Scientist: The target is a ParE-like toxin domain-containing protein from a bacterial type II toxin-antitoxin system: MTHRLAQRPAFKRAYKRLHPNQREAVNDAIRTILADPASGEEKKGDLAGVRVFKFDCIHQTFLLAYTRDDALCTLLSLGPHENFYRDLKG

The starting antibody Fv, numbered sequentially along each chain, is: VH: QVQLVQSGAEVKKPGASVKVSCKASGYTFTSSFINWMRQAPGQGLEWMGWIYPKSGTATYADKFQGRVTFTLDTSISTAYMELSRLRSDDTAVYYCARSVPGSPVHILDYWGQGTLVTVSS VL: DVVMTQSPLSLPVTLGQPASISCRSSQSHGSYLEFASFHWYLQKPGQSPQLLIYLVSNRASGVPDRFSGSGSGTDFTLKISRVEAEDVGVYYCMQQDLIRRTFGQGTKLEIK

A model of the two together, with the target as the first chain:
């Protein structure tokens, strides 16, 4: 069974701005998330239910926020570490 | 340094099953996907699917769904592909290949040497 | 489903002459098409395939600069400016998305 993938506008905008080799690194992060539901750190408090996956994107640390259940993965936001959580909460 | 070593050639009859092994070395086995491809004689490459050793989750190409199973033995860093109900058109060289999550330049970066499976009556 | 169509399927070339291989993607609709990327692999005689060009135009490590890739949309081209004896083999284009990998039929390059 293939998981469905949904994207929030914030993720779409961030992804579109990336260089092609950065996009492929993000694609591999998404593949990992789809293959391993425990790969992202589960957040608490205001971000309960959200997971954040940390990965290297062309020598820069990126974060990818998502939610996932058995059938649906929703990509919420993407970006470098600074202000990531502030932007995610807004 | 990264190496994928596959099991030896096999000769099978129609209706049988075959299990090909792929032993990984030179990297952390659970840090990457193992992909399986095949190449029939005189034909091109065909992707069969992948498995993620960290989670054991496998994904199969539609053509092989229901006939192929990917498994692991992480204690010896080895992946397995089992193809059942073999037909003569399953005669091919079978390859495993690594893909590393988060790598900026690598998609199928290291390949095994290939395993010839011959299905004949 | 995506279908990758290569042309030509057989390419005899005189040493020192240029070579060009085309690949066209069918671009079937699906939830993962925005994640698609295009690559080229070379399978030399008796060897496993190896990455040649990634993301349309970037040469993999150790690939000579006589190899170049170009294209956009559904149409992609691999060029060899001057063919050398070591360039013989089968060239595959490949499109990947999050789930699937689809190879072209292959183009067999031979020295005539």
């Amino acid at each position: 069974m293939t998981h469905r993938l949904a994207q929030r506008p914030a993720f779409k905008r961030a992804y579109k701005r990336l260089h092609p080799n950065q996009r492929e690194a993000v694609n591999d992060a998404i593949r990992t998330i789809l293959a391993d539901p425990a790969s992202g750190e589960e957040k608490k408090g205001d971000l309960a239910g959200v997971r954040v996956f940390k990965f290297d994107c062309i020598h820069q640390t990126f974060l990818l926020a998502y939610t996932r259940d058995d059938a649906l993965c929703t990509l919420l936001s993407l970006g470098p570490h600074e202000n990531f959580y502030r932007d995610l909460k807004g | 340094q990264v190496q994928l070593v596959q099991s030896g050639a096999e000769v099978k009859k129609p209706g049988a099953s075959v299990k090909v092994s792929c032993k990984a070395s030179g990297y952390t086995f659970t840090s990457s996907f193992i992909n399986w491809m095949r190449q029939a004689p005189g034909q091109g490459l065909e992707w069969m699917g992948w498995i993620y050793p960290k989670s054991g989750t496998a994904t199969y190409a539609d053509k092989f769904q229901g006939r192929v199973t990917f498994t692991l033995d992480t204690s010896i860093s080895t992946a397995y592909m089992e193809l059942s109900r073999l037909r003569s058109d399953d005669t091919a060289v079978y390859y495993c290949a690594r893909s590393v999550p988060g790598s900026p330049v690598h998609i199928l970066d290291y390949w095994g040497q290939g395993t010839l499976v011959t299905v004949s009556s | 489903d995506v279908v990758m169509t290569q042309s030509p399927l057989s390419l005899p070339v005189t040493l020192g002459q240029p070579a060009s291989i085309s690949c066209r993607s069918s671009q079937s609709h699906g939830s993962y098409l925005e994640f698609a990327s295009f690559h080229w692999y070379l399978q030399k005689p008796g060897q496993s395939p190896q990455l040649l060009i990634y993301l349309v135009s970037n040469r993999a490590s150790g690939v000579p600069d006589r190899f170049s890739g170009s294209g956009s949309g559904t149409d992609f081209t691999l060029k060899i400016s001057r063919v050398e004896a070591e360039d013989v083999g089968v060239y595959y284009c490949m499109q990947q998305d999050l789930i699937r990998r689809t190879f072209g039929q292959g183009t067999k390059l031979e020295i005539k």

All structures and binding effects here are computed and would need confirming by experiment.

What does VH S103N do in CDR-H3?

Colleague: Predicted binding is essentially unchanged. Serine and asparagine both only graze target Asp28, so the amide adds no firm contact. The starting design remains the incumbent.

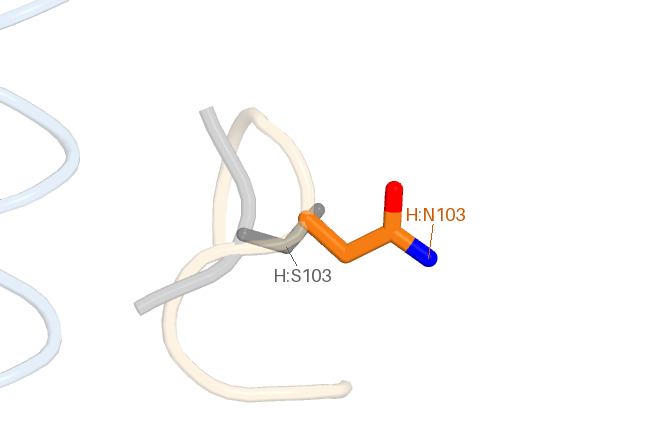
VH S103N is shown with the old side chain gray and the new one orange; target residues, blue in close-ups, are too distant to appear. In every panel, a dashed line is a polar contact in that particular model; the text goes by what most predictions agree on, which may be fewer bonds.

Scientist: What about VL E34L/L98N?

Colleague: That variant is far less likely to bind, by the model. In the incumbent, CDR-L1 Glu34 hydrogen-bonds to target Gln7, while CDR-L3 Leu98 rests against target Asn27 and Ile30 and makes a backbone hydrogen bond to Arg31. The variant cannot be placed reliably. Losing leucine's nonpolar packing may hurt, but the two mutations aren't separated here.

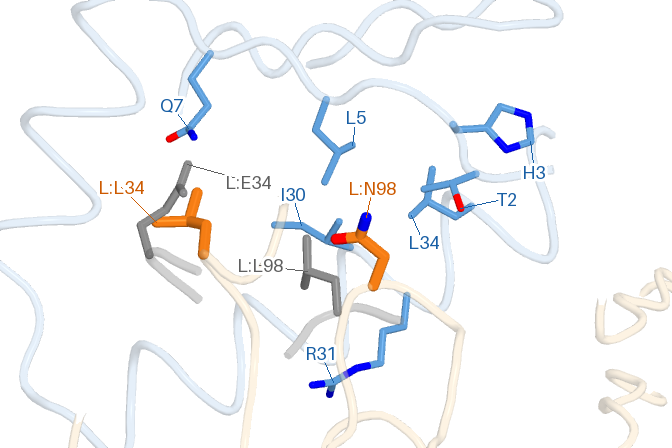
VL E34L/L98N is shown with target residues including Gln7, Ile30 and Arg31.

Scientist: And VL L98Y alone?

Colleague: Predicted binding is sharply reduced, again without a dependable pose. Tyrosine is bulkier and more polar than leucine, and may not fit against the target helix at Asn27 and Ile30.

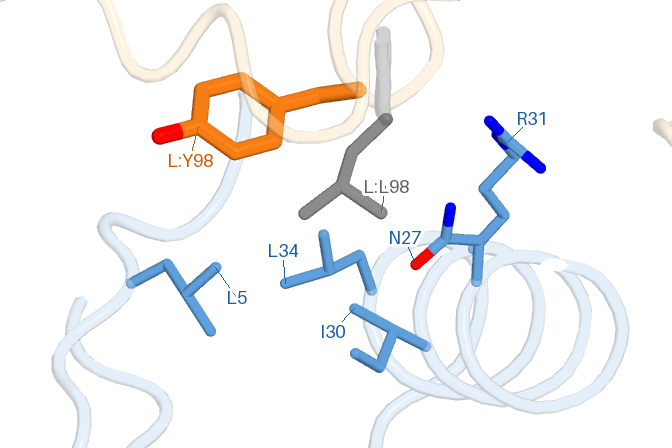
VL L98Y is shown near target Asn27, Ile30 and Arg31.

Scientist: How does VH S55V/A58T fare in CDR-H2?

Colleague: It improves predicted binding and becomes the incumbent. VH Ser55 hydrogen-bonds to the backbone of target Ala35 and lies against Asp36; valine keeps only the Asp36 contact. VH Thr58 brushes target Met1, where alanine has no stable partner. These contacts don't readily explain the gain, and neither mutation can take sole credit.

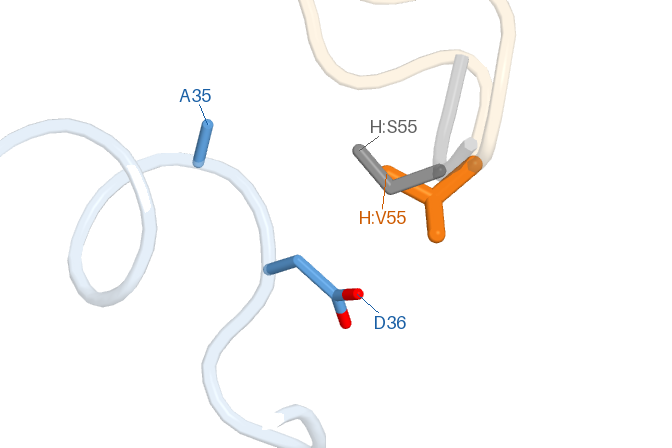
VH S55V is shown with target Ala35 and Asp36.

Scientist: In the same loop, what happens with VH Y52N?

Colleague: Binding becomes much less likely, by the model. The VH Tyr52 ring lies against target Ala35 and Asp36, whereas asparagine makes no lasting contact, probably because it is too short. The salt bridge from VH Lys54 to target Asp36 also disappears.

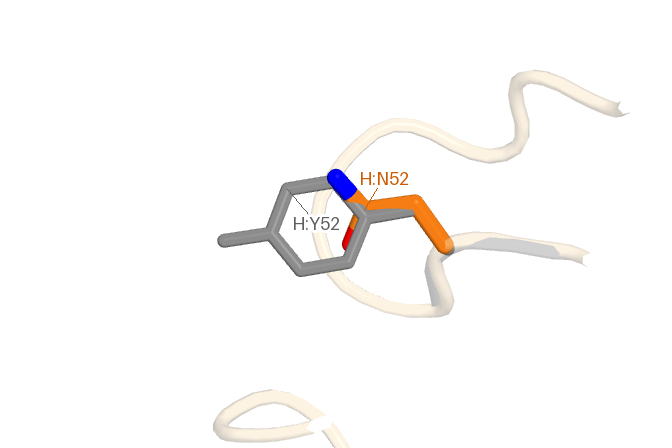
VH Y52N is shown with the old binder overlaid on the new pose and no target residue close enough to draw.

Scientist: And its neighbor, VH P53A?

Colleague: Predicted binding is improved, so alanine is carried forward. Neither residue holds a contact with the target. Elsewhere, VH His106 gains packing against target Asp28 and VL Ile99 against target Thr2, while VH Val105 leaves target Glu24. The effect seems indirect: removing proline's backbone constraint may let the loops settle differently.

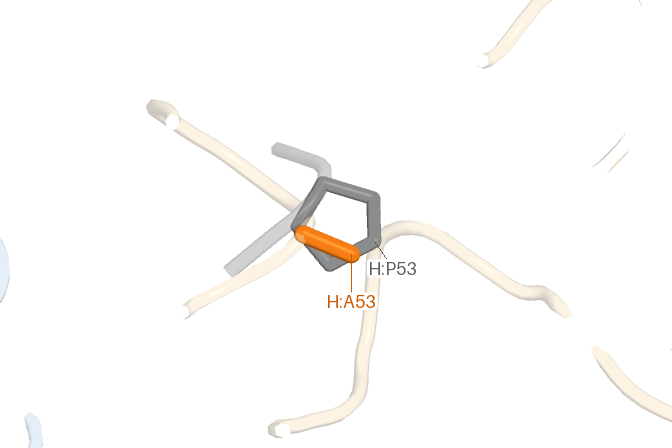
VH P53A is shown with no target residue in drawing range.

Scientist: What does VH S99Y do in CDR-H3?

Colleague: It greatly improves predicted binding and joins the incumbent. Serine has no consistent target contact, but tyrosine packs against and hydrogen-bonds to both Asp28 and Arg31, about a turn apart on the target helix. The ring plausibly fills unused space.

Around it, VH Phe33, Pro101 and His106 gain packing against target Arg31, Asp28 and Glu24, respectively. VH Thr59 loses its hydrogen bond to target Thr2, and packing is lost between VH His106 and target Arg31 and between VL Ile99 and target Leu34.

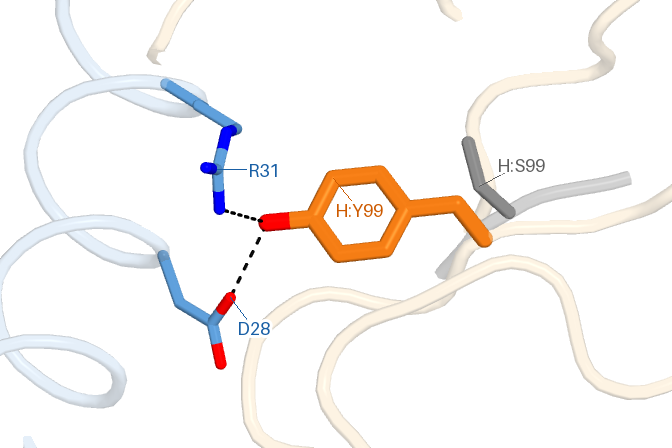
VH S99Y is shown with target Asp28 and Arg31.

Scientist: Suppose VH P101D is combined with VL L98Y?

Colleague: Predicted binding is greatly reduced, and no trustworthy pose emerges. VH Pro101 sits against target Asp28, so an aspartate there could be repelled. But VL L98Y, which replaces the leucine against target Asn27 and Ile30, is damaging alone in the starting design and might account for the whole drop.

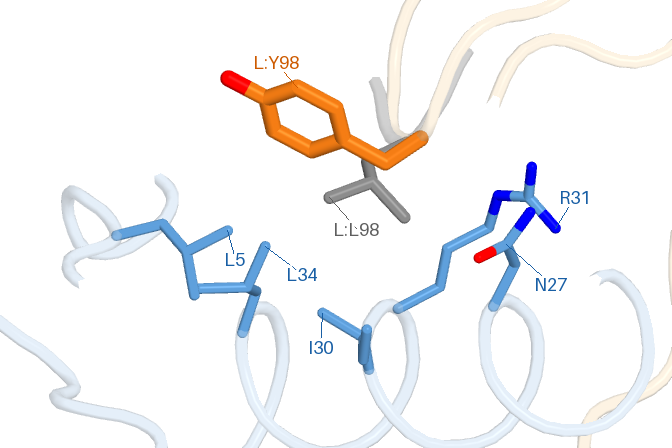
VL L98Y is shown with the variant overlaid on the earlier pose, near target Asn27, Ile30 and Arg31.

Scientist: What about VH K54R?

Colleague: The model finds it about equally likely to bind. Either positive side chain forms a salt bridge with target Asp36. A hydrogen bond between the backbones of VH Thr58 and target Met1 is lost at no evident cost. Lysine stays.

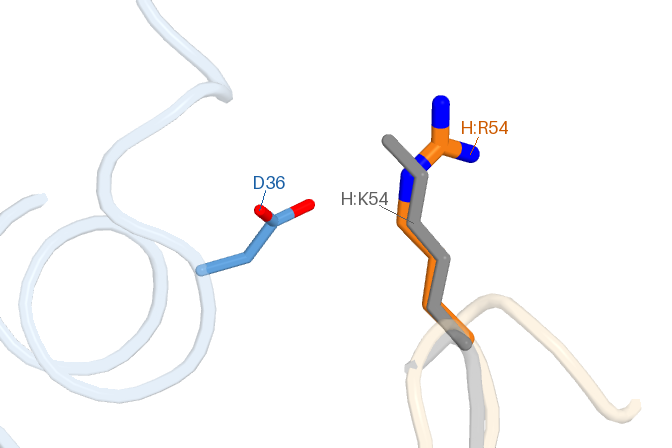
VH K54R is shown with target Asp36.

Scientist: How does VL E34D compare?

Colleague: Predicted binding holds steady. The shorter aspartate gives up the hydrogen bond to target Gln7 and only skims Tyr15, suggesting that this bond contributes little.

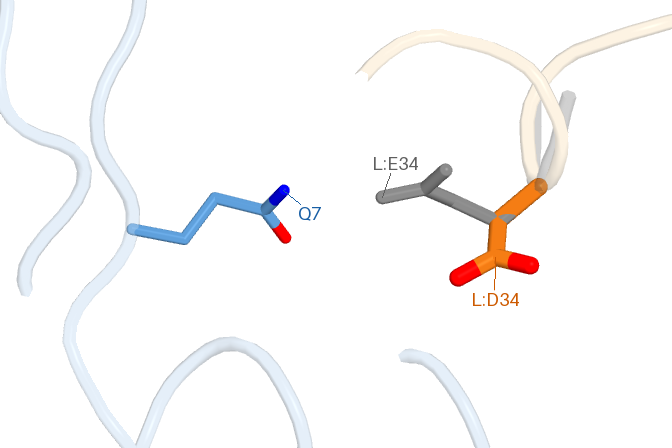
VL E34D is shown with target Gln7.

Scientist: And a ring there, with VL E34Y?

Colleague: That also leaves predicted binding about unchanged. Tyrosine hydrogen-bonds to target Gln7 and adds packing against Tyr15, without clear benefit. The position appears tolerant, and the incumbent keeps glutamate.

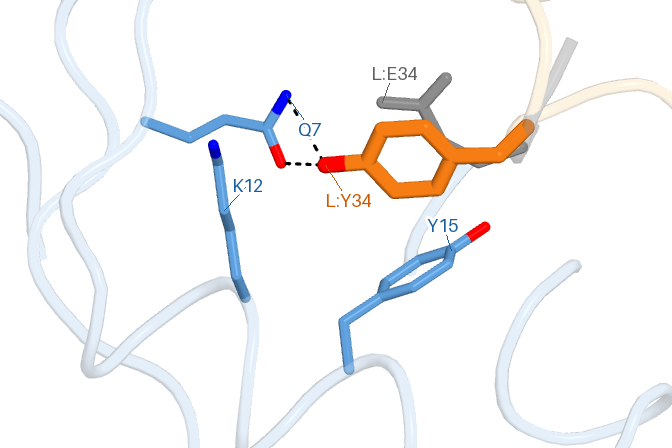
VL E34Y is shown with target Gln7, Lys12 and Tyr15.

Scientist: What comes of VH V55A?

Colleague: There is no clear change in predicted binding, so valine stays. Alanine still rests against target Asp36, although VH Lys54 loses its salt bridge to that residue. Neither the bridge nor valine's extra bulk seems essential.

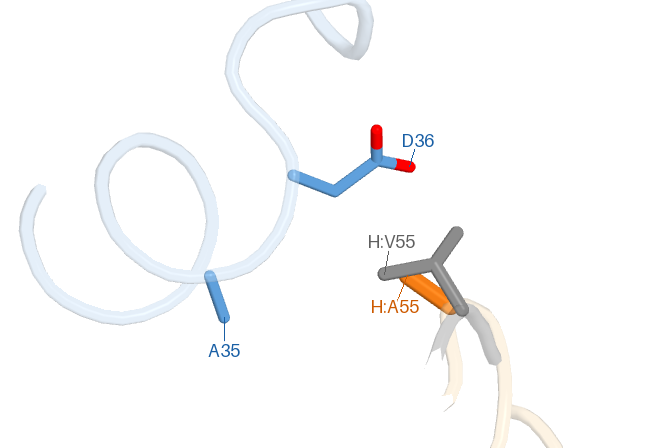
VH V55A is shown with target Ala35 and Asp36.

Scientist: How about VH P101E/G102R in CDR-H3?

Colleague: By the model, this variant is far less likely to bind. VH Pro101 packs against target Asp28, and the VH Gly102 backbone hydrogen-bonds to it; neither replacement keeps a stable target contact. VH Tyr52 gains packing against target Thr32, while the VH Lys54 salt bridge goes. Long charged side chains may disrupt a turn shaped by proline and glycine, though either mutation could be responsible.

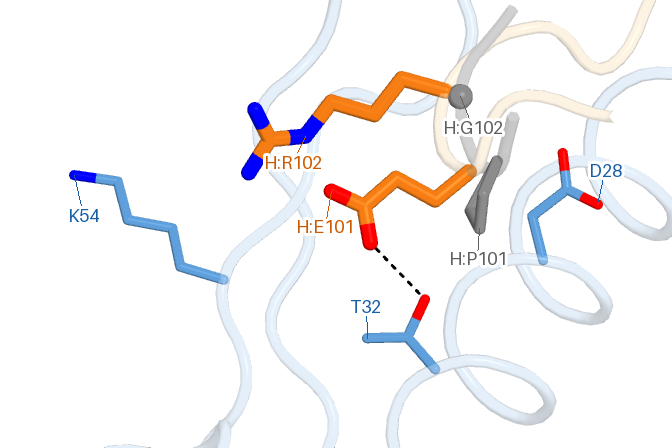
VH P101E/G102R is shown with the target's Asp28, Thr32 and Lys54.

Scientist: And next door, VH S103G?

Colleague: Predicted binding is much the same. Glycine, like serine, hardly reaches target Asp28, and the backbone bond between VH Thr58 and target Met1 drops out. With asparagine also tolerated, this side chain seems to matter little. Serine is retained.

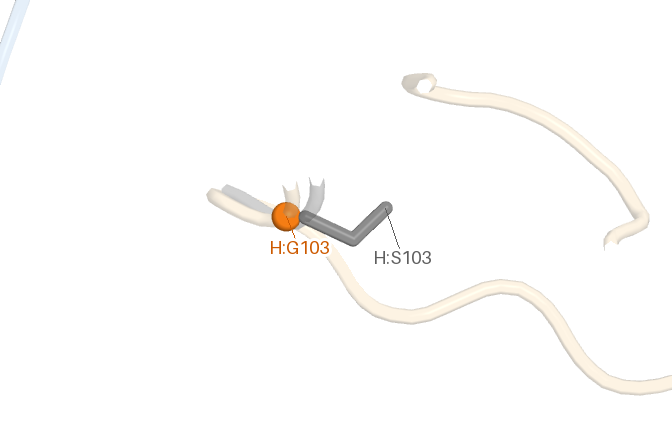
VH S103G is shown with no target residue near enough to include.

Scientist: What does VL L33A do in CDR-L1?

Colleague: It leaves predicted binding effectively unchanged and isn't adopted. Neither leucine nor alanine engages the target consistently, so there is apparently little to lose.

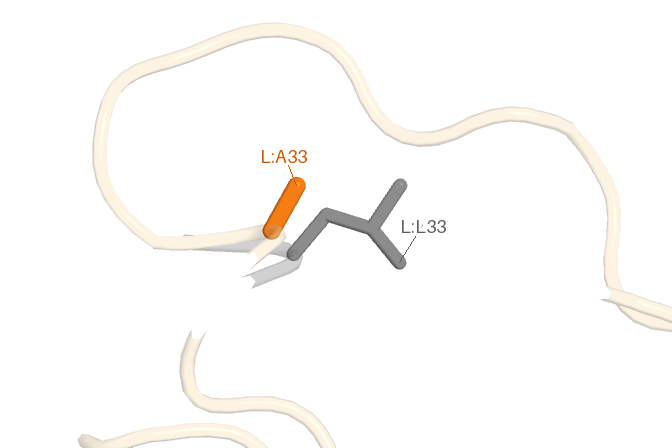
VL L33A is shown without target residues, none being close enough.

Scientist: What if VH Y99F removes the hydroxyl?

Colleague: Binding is about as likely as before, by the model. Phenylalanine loses the hydrogen bonds to target Asp28 and Arg31 but still packs against both, while VH Phe33 loses its contact with Arg31. This suggests that the ring supplies most of the advantage over serine. Tyrosine stays.

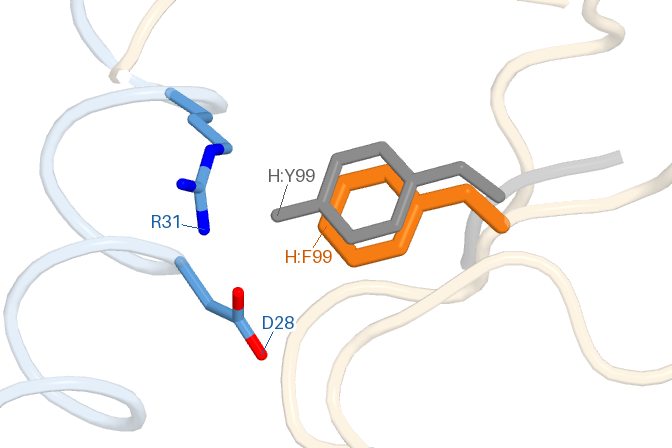
VH Y99F is shown with target Asp28 and Arg31.

Scientist: How does VL Q96R/R101P fare in CDR-L3?

Colleague: Predicted binding is roughly level, so the incumbent stands. Replacing VL Arg101 removes a positive charge near target Arg31, but VL Arg96 puts another against it. The hydrogen bonds from VL Gln96 and Ser37 to target Glu24 disappear, as does the bond from VH Thr58 to target Met1. VH Trp50 shifts its packing from target Ala35 to Arg31. Gains and losses may cancel, but the pair doesn't reveal either mutation's own effect.

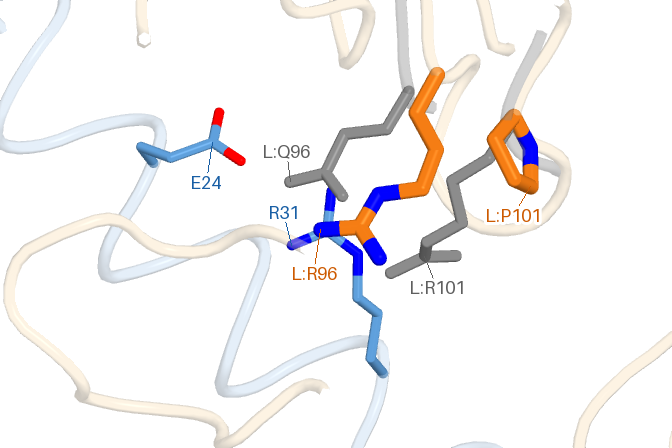
VL Q96R/R101P is shown with target Glu24 and Arg31.

Scientist: And VL I99V?

Colleague: It makes no appreciable difference to predicted binding. Isoleucine lightly touches target Thr2 and Leu34, and the shorter valine brushes only Thr2. Such marginal contacts probably count for little, and isoleucine remains.

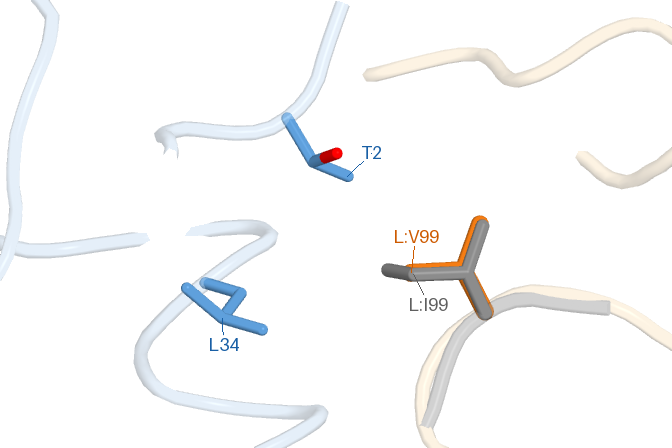
VL I99V is shown with target Thr2 and Leu34.

Scientist: Which design ranks best overall?

Colleague: The one carrying VH P53A/S55V/A58T/S99Y, with VL unchanged. Its predicted binding is greatly improved over the start, and its interface is modelled with confidence. Its sequence is: VH: QVQLVQSGAEVKKPGASVKVSCKASGYTFTSSFINWMRQAPGQGLEWMGWIYAKVGTTTYADKFQGRVTFTLDTSISTAYMELSRLRSDDTAVYYCARYVPGSPVHILDYWGQGTLVTVSS VL: DVVMTQSPLSLPVTLGQPASISCRSSQSHGSYLEFASFHWYLQKPGQSPQLLIYLVSNRASGVPDRFSGSGSGTDFTLKISRVEAEDVGVYYCMQQDLIRRTFGQGTKLEIK

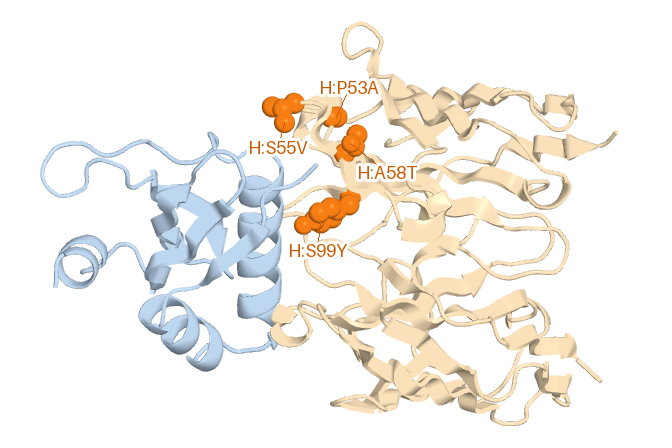
The final complex is shown with the target pale blue, the binder pale orange and the side chains that differ from the start as orange spheres.

Scientist: So what does this target want from a binder?

Colleague: The predictions favor close packing along the target helix from Glu24 to Ala35, continuing onto Asp36. That means an aromatic ring at VH 99 against target Asp28 and Arg31, tyrosine at VH 52 against target Ala35 and Asp36, and leucine at VL 98 against target Asn27 and Ile30. They also favor keeping VH Pro101 and Gly102 together beside target Asp28, alanine over proline at VH 53, and VH Val55 with Thr58, though alanine serves at 55 too. VL Phe35 makes broad modelled contact, but no variant tests it.

The substitutions at VH 54 and 103 and VL 33 and 99 are tolerated, as are aspartate and tyrosine at VL 34, and several individual polar bonds appear dispensable. The predictions argue against asparagine at VH 52, tyrosine and possibly asparagine at VL 98, and a pair of long charged side chains at VH 101 and 102.